Designing a minibinder against a TusA-related sulfurtransferase

The target is a TusA-related sulfurtransferase from Aquificales. The site is a mostly helical surface, with a nonpolar patch bordered by loops and charged residues.

Target sequence: MSKKEEIKVEGATVPVYRFVEDGITYFEFDTSMLGPPEPMINALAVLKLLDSSDKRVIMINHKKPMGLFDKISDKYDYEIEEIDGKYKIIFKLKE

Starting binder, 65 residues: NRKPRKMTDKDAKEFGELFLMLDNWLKRKLKKAKSKKSKKKVREGYEKRKKIFVDYVKDAFGLNQ

A model of the two together, with the target as the first chain:
Amino acid sequence: MSKKEEIKVEGATVPVYRFVEDGITYFEFDTSMLGPPEPMINALAVLKLLDSSDKRVIMINHKKPMGLFDKISDKYDYEIEEIDGKYKIIFKLKE
Amino acid sequence: NRKPRKMTDKDAKEFGELFLMLDNWLKRKLKKAKSKKSKKKVREGYEKRKKIFVDYVKDAFGLNQ
Repeated sequence: MSKKEEIKVEGATVPVYRFVEDGITYFEFDTSMLGPPEPMINALAVLKLLDSSDKRVIMINHKKPMGLFDKISDKYDYEIEEIDGKYKIIFKLKE
Repeated sequence: NRKPRKMTDKDAKEFGELFLMLDNWLKRKLKKAKSKKSKKKVREGYEKRKKIFVDYVKDAFGLNQ
């Protein structure tokens, strides 16, 4: 795993970190201290980077972002893990 | 080869609610901003957020094409 590097993402209001693990590039951000509409804003901004099958986006949030998934599901698959009372959502492009 | 999907009445209502949440965000931030300069930055932040929502709606429903 490469060292996490903060990158600039247009429209993001929280730091976004890039790192590589096993040939996959991850873009990770944490909105767990923010309320609506900030989690969805940041998710939409960072998901623009998810343009190939070797990339993933990781969102850390205090709630499951229920409405977001219904609106974006035609382009992305996701999995949710619960860690330390927060949710870690990992997005990838559909096949 | 992504194809746009049709906007349902539920989609339209949900996007309206999201824009209302953004309006409320603007009001809260303007209330906290004390100077003309900080209010200008808040309004710029509002416009950037609105653009993200608008761009997403256009992309999801093919309104750019």

On the target, M40, I41, L44 and I72 form the nonpolar patch, G11, P36 and P37 lie in loops, and E38, K48, K71, D74 and K75 supply charges. The binder faces them with two helices and an N-terminal loop. All structures and binding outcomes here are computational estimates, and none has been measured. In this ranked series, each variant is made from the best design so far.

Design 1. Looking at I52->Y, in binder helix 2, the predicted binding verdict is unfavorable. Isoleucine rests against target G11 and L44, whereas the tyrosine variant cannot be placed reliably. The ring may be too bulky for this spot, and I52 stays.

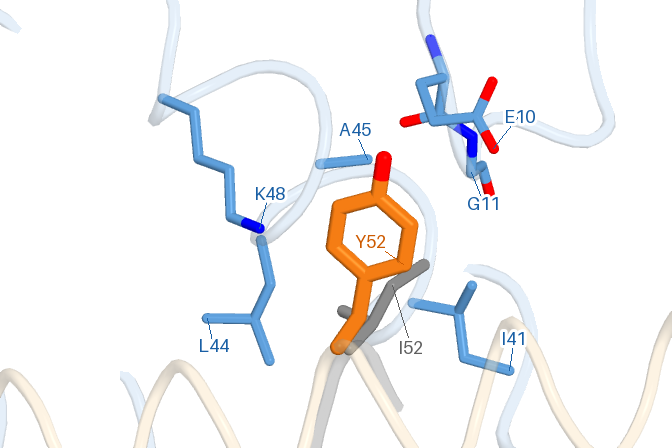
I52->Y near target G11, I41, L44 and A45, with the old side chain gray, the new one orange and target residues blue. These views use one predicted model apiece and draw its polar contacts as dashes; only those that persist from model to model count as bonds in the text.

Design 2. The computed binding outcome for E14->S in helix 1, compared with the best design so far, is a gain. A salt bridge to target K71 becomes a hydrogen bond. Elsewhere, binder I52 picks up target A45, and binder Y56 loses its hydrogen bond to the backbone of target I72. A small side chain may suit this position better than a charge pair does. S14 is carried forward.

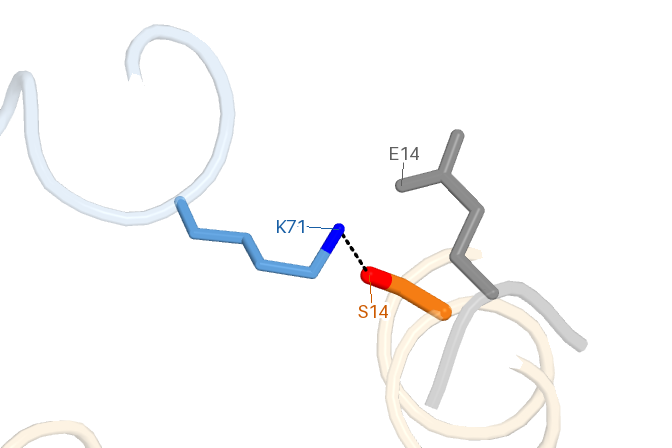
E14->S beside target K71.

Design 3. The L18->P variant, set against the best design so far, is predicted to be a weaker binder. In helix 1, leucine lies against target M40 and K71; with proline, no dependable pose emerges. Proline lacks the backbone NH that a helix uses for hydrogen bonding, so it probably disturbs both helix and packing. L18 stays.

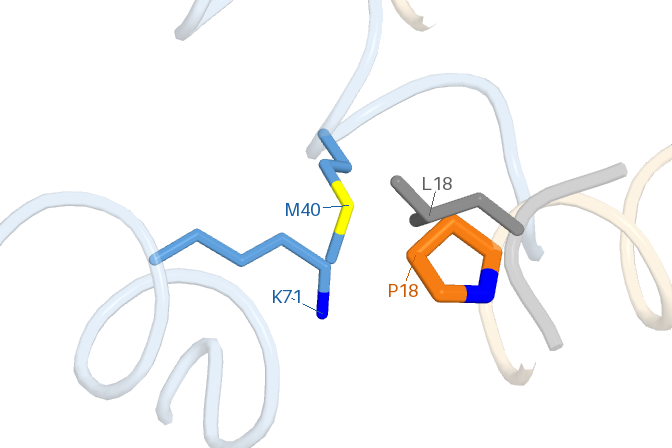
L18->P with target M40 and K71.

Design 4. For I52->V, the predicted verdict is strongly favorable. Valine touches the same target residues as isoleucine now does: G11, I41, L44 and A45. The binder shifts, however, so that its R5 hydrogen-bonds to the backbone of target I72, its F15 meets target I72, and its E17 meets target L68. Binder S14, L18 and Y56 each give up an interaction with target K71. The shorter side chain plausibly lets the whole binder settle better. V52 is carried forward.

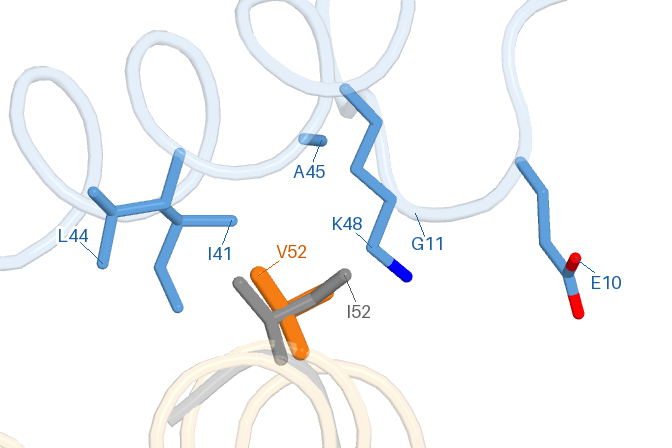
I52->V among target G11, I41, L44 and A45.

Design 5. The modelled outcome for R49->V in helix 2, relative to the best design so far, is a large loss. Arginine forms a salt bridge with target E38 and leans on target I41. Valine has neither the charge nor the reach, which may be why the variant's placement is uncertain. R49 stays.

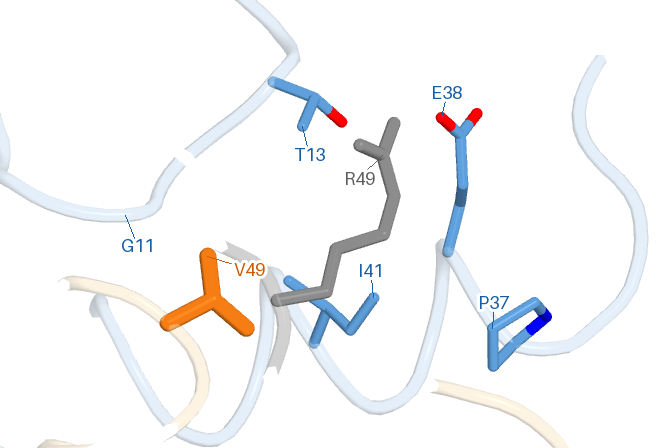
R49->V near target P37, E38 and I41.

Design 6. The D59->Q variant is expected to bind far more weakly than the best design so far. Aspartate, in helix 2, pairs with target K75, while the glutamine variant has no trustworthy pose. A neutral amide seems a poor substitute for the negative charge, and D59 stays.

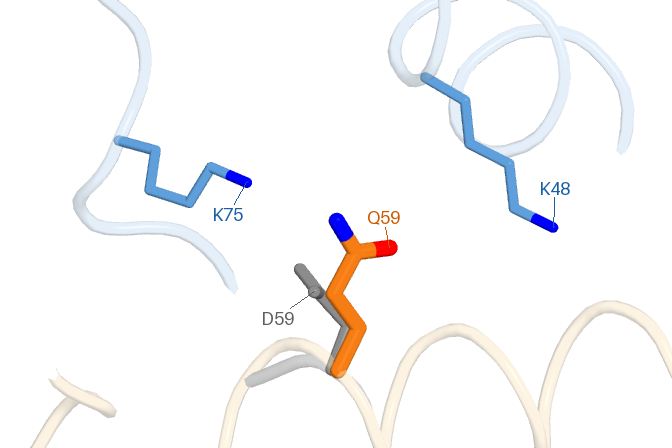
D59->Q laid onto the earlier design's pose, with target K48 and K75.

Design 7. Looking at V52->T, the computed verdict is strongly unfavorable. Of valine's target partners, G11, I41, L44 and A45, threonine keeps only A45, and helix 1 loses packing against target L68, K71 and I72. The two side chains are similar in size, so the likely cost is a hydroxyl in nonpolar surroundings. V52 stays.

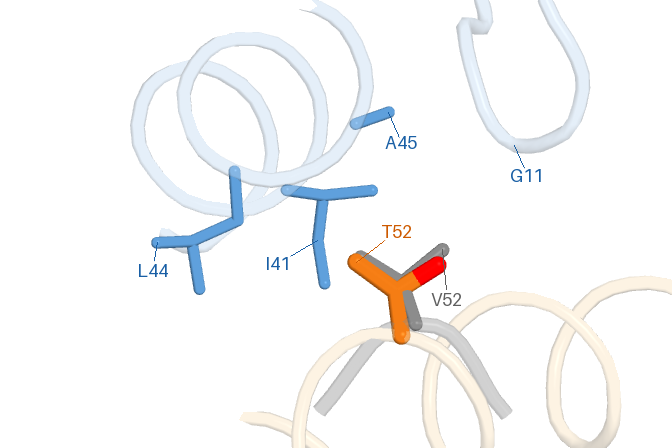
V52->T with target G11, I41, L44 and A45.

Design 8. The predicted outcome for N1->M together with D55->K is a large loss against the best design so far. Binder position 1, in the loop, makes no lasting contact either way. In helix 2, a salt bridge to target K48 gives way to lysine lying against lysine, and binder R5 and E17 also lose contacts. Repulsion is a plausible cause, although the edits are not tested separately. Neither is kept.

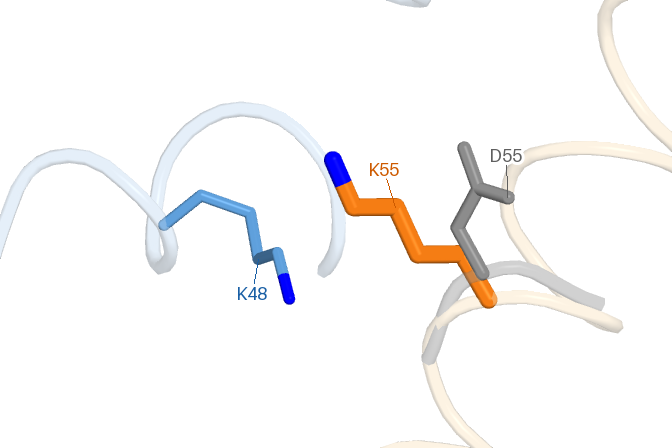
D55->K beside target K48.

Design 9. The variant with K48->Q, in the binder's own helix 2, is modelled as a weaker binder than the best design so far. Lysine touches target G11, whereas glutamine holds no consistent contact. Binder R2 gains a hydrogen bond to the backbone of target D74, apparently too little to replace the longer side chain's packing. Binder K48 stays.

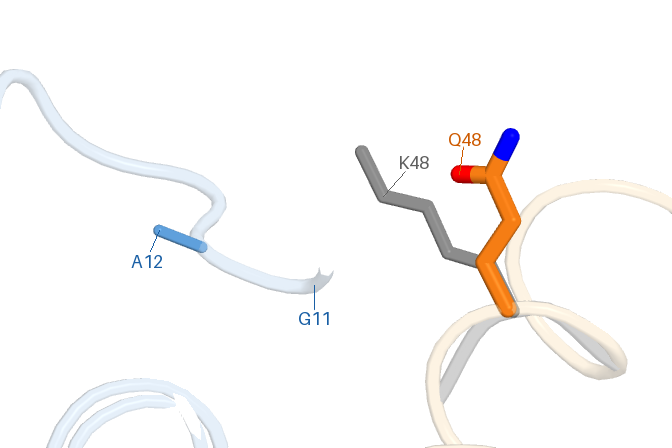
Binder K48->Q near target G11 and A12.

Design 10. For Y56->R in helix 2, the predicted verdict is strongly unfavorable. Tyrosine sits against target L44 and I72 and hydrogen-bonds to the latter's backbone. With arginine, the binder finds no convincing position, perhaps because a flexible, charged chain cannot replace a ring on this nonpolar patch. Y56 stays.

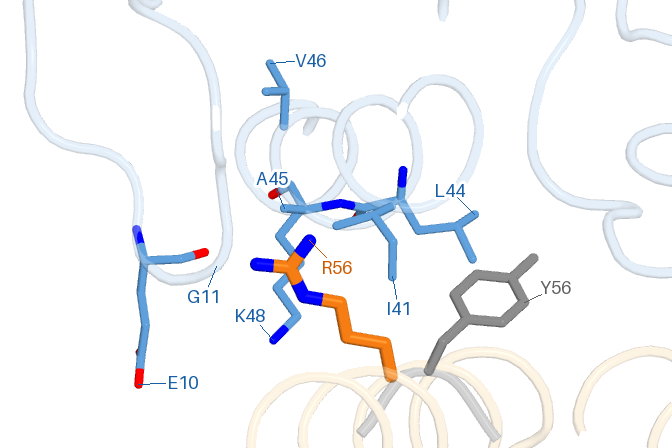
Y56->R laid onto the earlier design's pose, with target I41, L44, A45 and K48.

Design 11. The computed outcome for W25->Y in helix 1, compared with the best design so far, is a loss. Both rings rest on target P37. Binder L18 and Y56 gain contact with target K71, while binder S14 loses its packing there and binder R5 loses its hydrogen bonds to the target backbone. The larger ring may cover the proline better, but the contacts do not settle the reason. W25 stays.

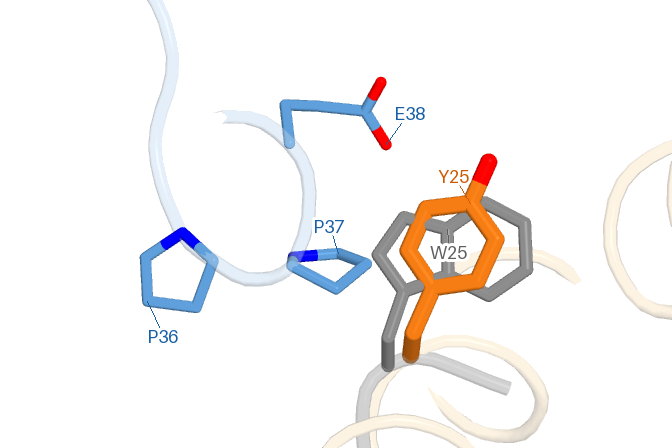
W25->Y beside target P36, P37 and E38.

Design 12. The F15->Y variant is predicted to bind more weakly than the best design so far. Phenylalanine, in helix 1, touches target I72, but tyrosine finds no stable partner, and binder R5 loses its hydrogen bonds to the backbone of target K71 and I72. The added hydroxyl may fit poorly here. F15 stays.

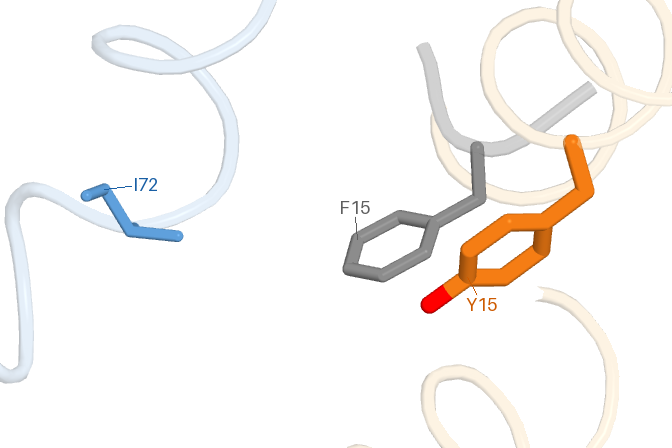
F15->Y with target I72.

Design 13. Looking at F15->W together with F53->I, the modelled verdict is favorable. Binder position 15 trades target I72 for L44 and K71. In helix 2, position 53 keeps target I41 but lets go of M40 and L44. Binder S14 switches from packing against target K71 to hydrogen-bonding with it, binder L18 regains that lysine, and binder R5 loses its bonds to the target backbone. One side chain may fill room that the other vacates, but neither edit can be credited alone. Both are carried forward.

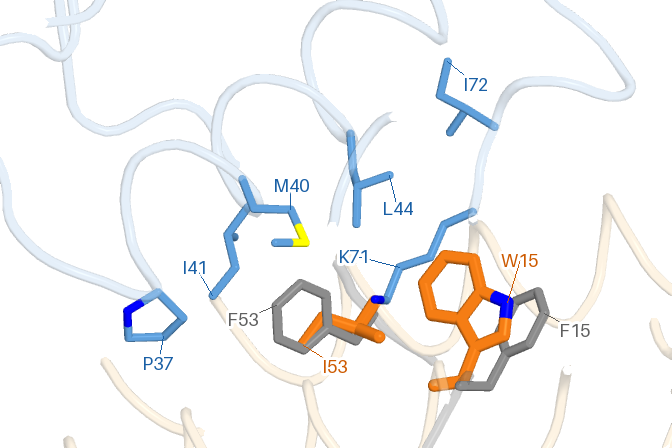
F15->W and F53->I with target M40, I41, L44, K71 and I72.

Design 14. The predicted outcome for R5->Y, in the binder's loop, is a loss relative to the best design so far. Arginine lies against target D74 and forms a salt bridge with it, while tyrosine makes no persistent contact. The charge pair probably helps tether the loop, and R5 stays.

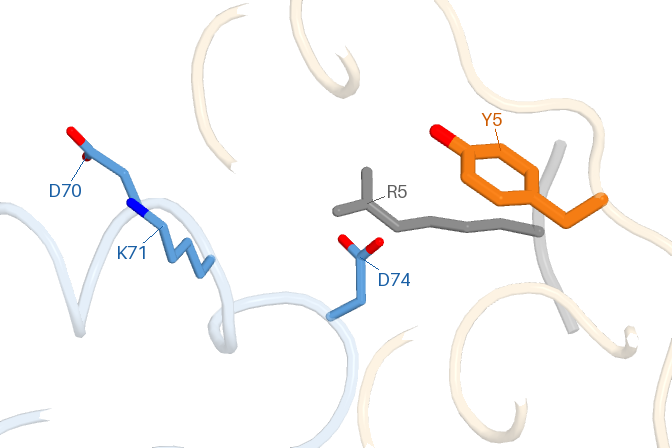
R5->Y near target D70, K71 and D74.

Design 15. The R49->E variant, set against the best design so far, is computed to be a far weaker binder. Contact with target I41 survives, but the salt bridge to target E38 disappears. Binder W25 gains a hydrogen bond to that glutamate, and binder S14 loses its backbone hydrogen bond to target K71. Together with the valine result, this suggests that position 49 needs its positive charge. R49 stays.

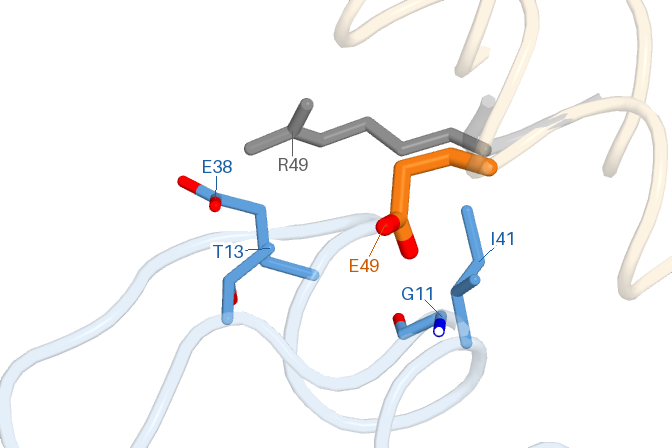
R49->E near target E38 and I41.

Design 16. For S14->W, the predicted verdict is strongly unfavorable. Serine's hydrogen bonds to target K71 give way to packing against target M40, G67, L68 and K71. Binder R5 and D11 gain polar interactions with target K71, while binder L18 loses touch with it. The ring may crowd a spot suited to a small residue, so more contacts need not mean a better fit. S14 stays.

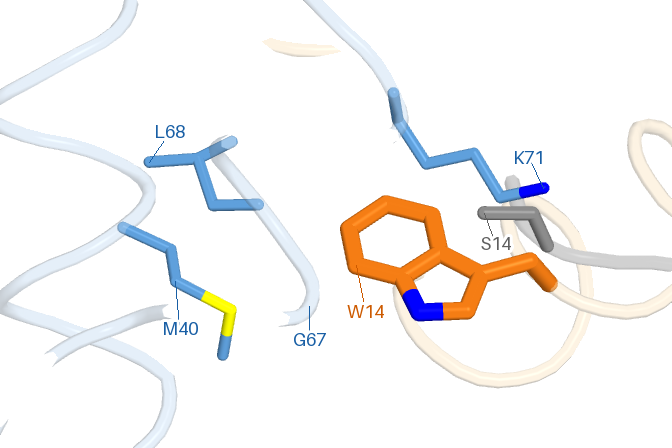
S14->W among target M40, G67, L68 and K71.

The overall best is design 13, which carries E14->S, F15->W, I52->V and F53->I. It is predicted to bind far better than the start, and its interface is modelled with confidence.

Final sequence: NRKPRKMTDKDAKSWGELFLMLDNWLKRKLKKAKSKKSKKKVREGYEKRKKVIVDYVKDAFGLNQ

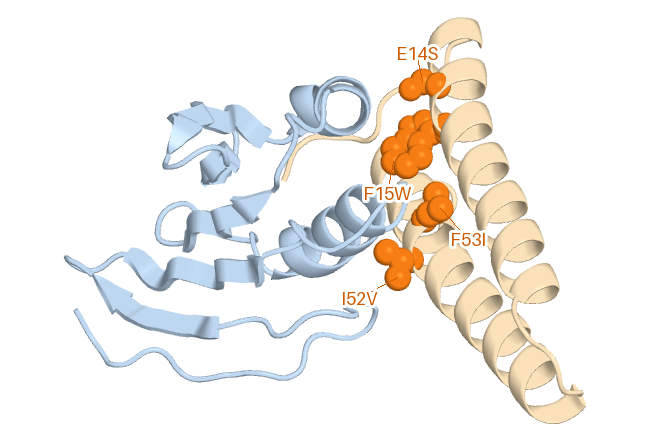
The final complex, with the target pale blue, the binder pale orange and the side chains that differ from the start as orange spheres.

The predictions favor a closely fitted nonpolar center. That means a small hydrophobic valine at binder position 52 against target G11, I41, L44 and A45, tyrosine at 56 on target L44 and I72, leucine at 18 on target M40, and tryptophan at 25 on target P37. Binder W15 and I53 are supported only as a pair.

Around that center, they favor opposite charges: binder R49 with target E38, binder D59 with target K75, binder R5 with target D74 and, less certainly, binder D55 with target K48. They also prefer a small hydrogen-bonding serine at binder position 14 and lysine over glutamine at binder position 48. In the binder, they argue against large rings at 14 or 52, hydroxyls at 15 or 52, proline at 18, arginine at 56, and removing or reversing the paired charges.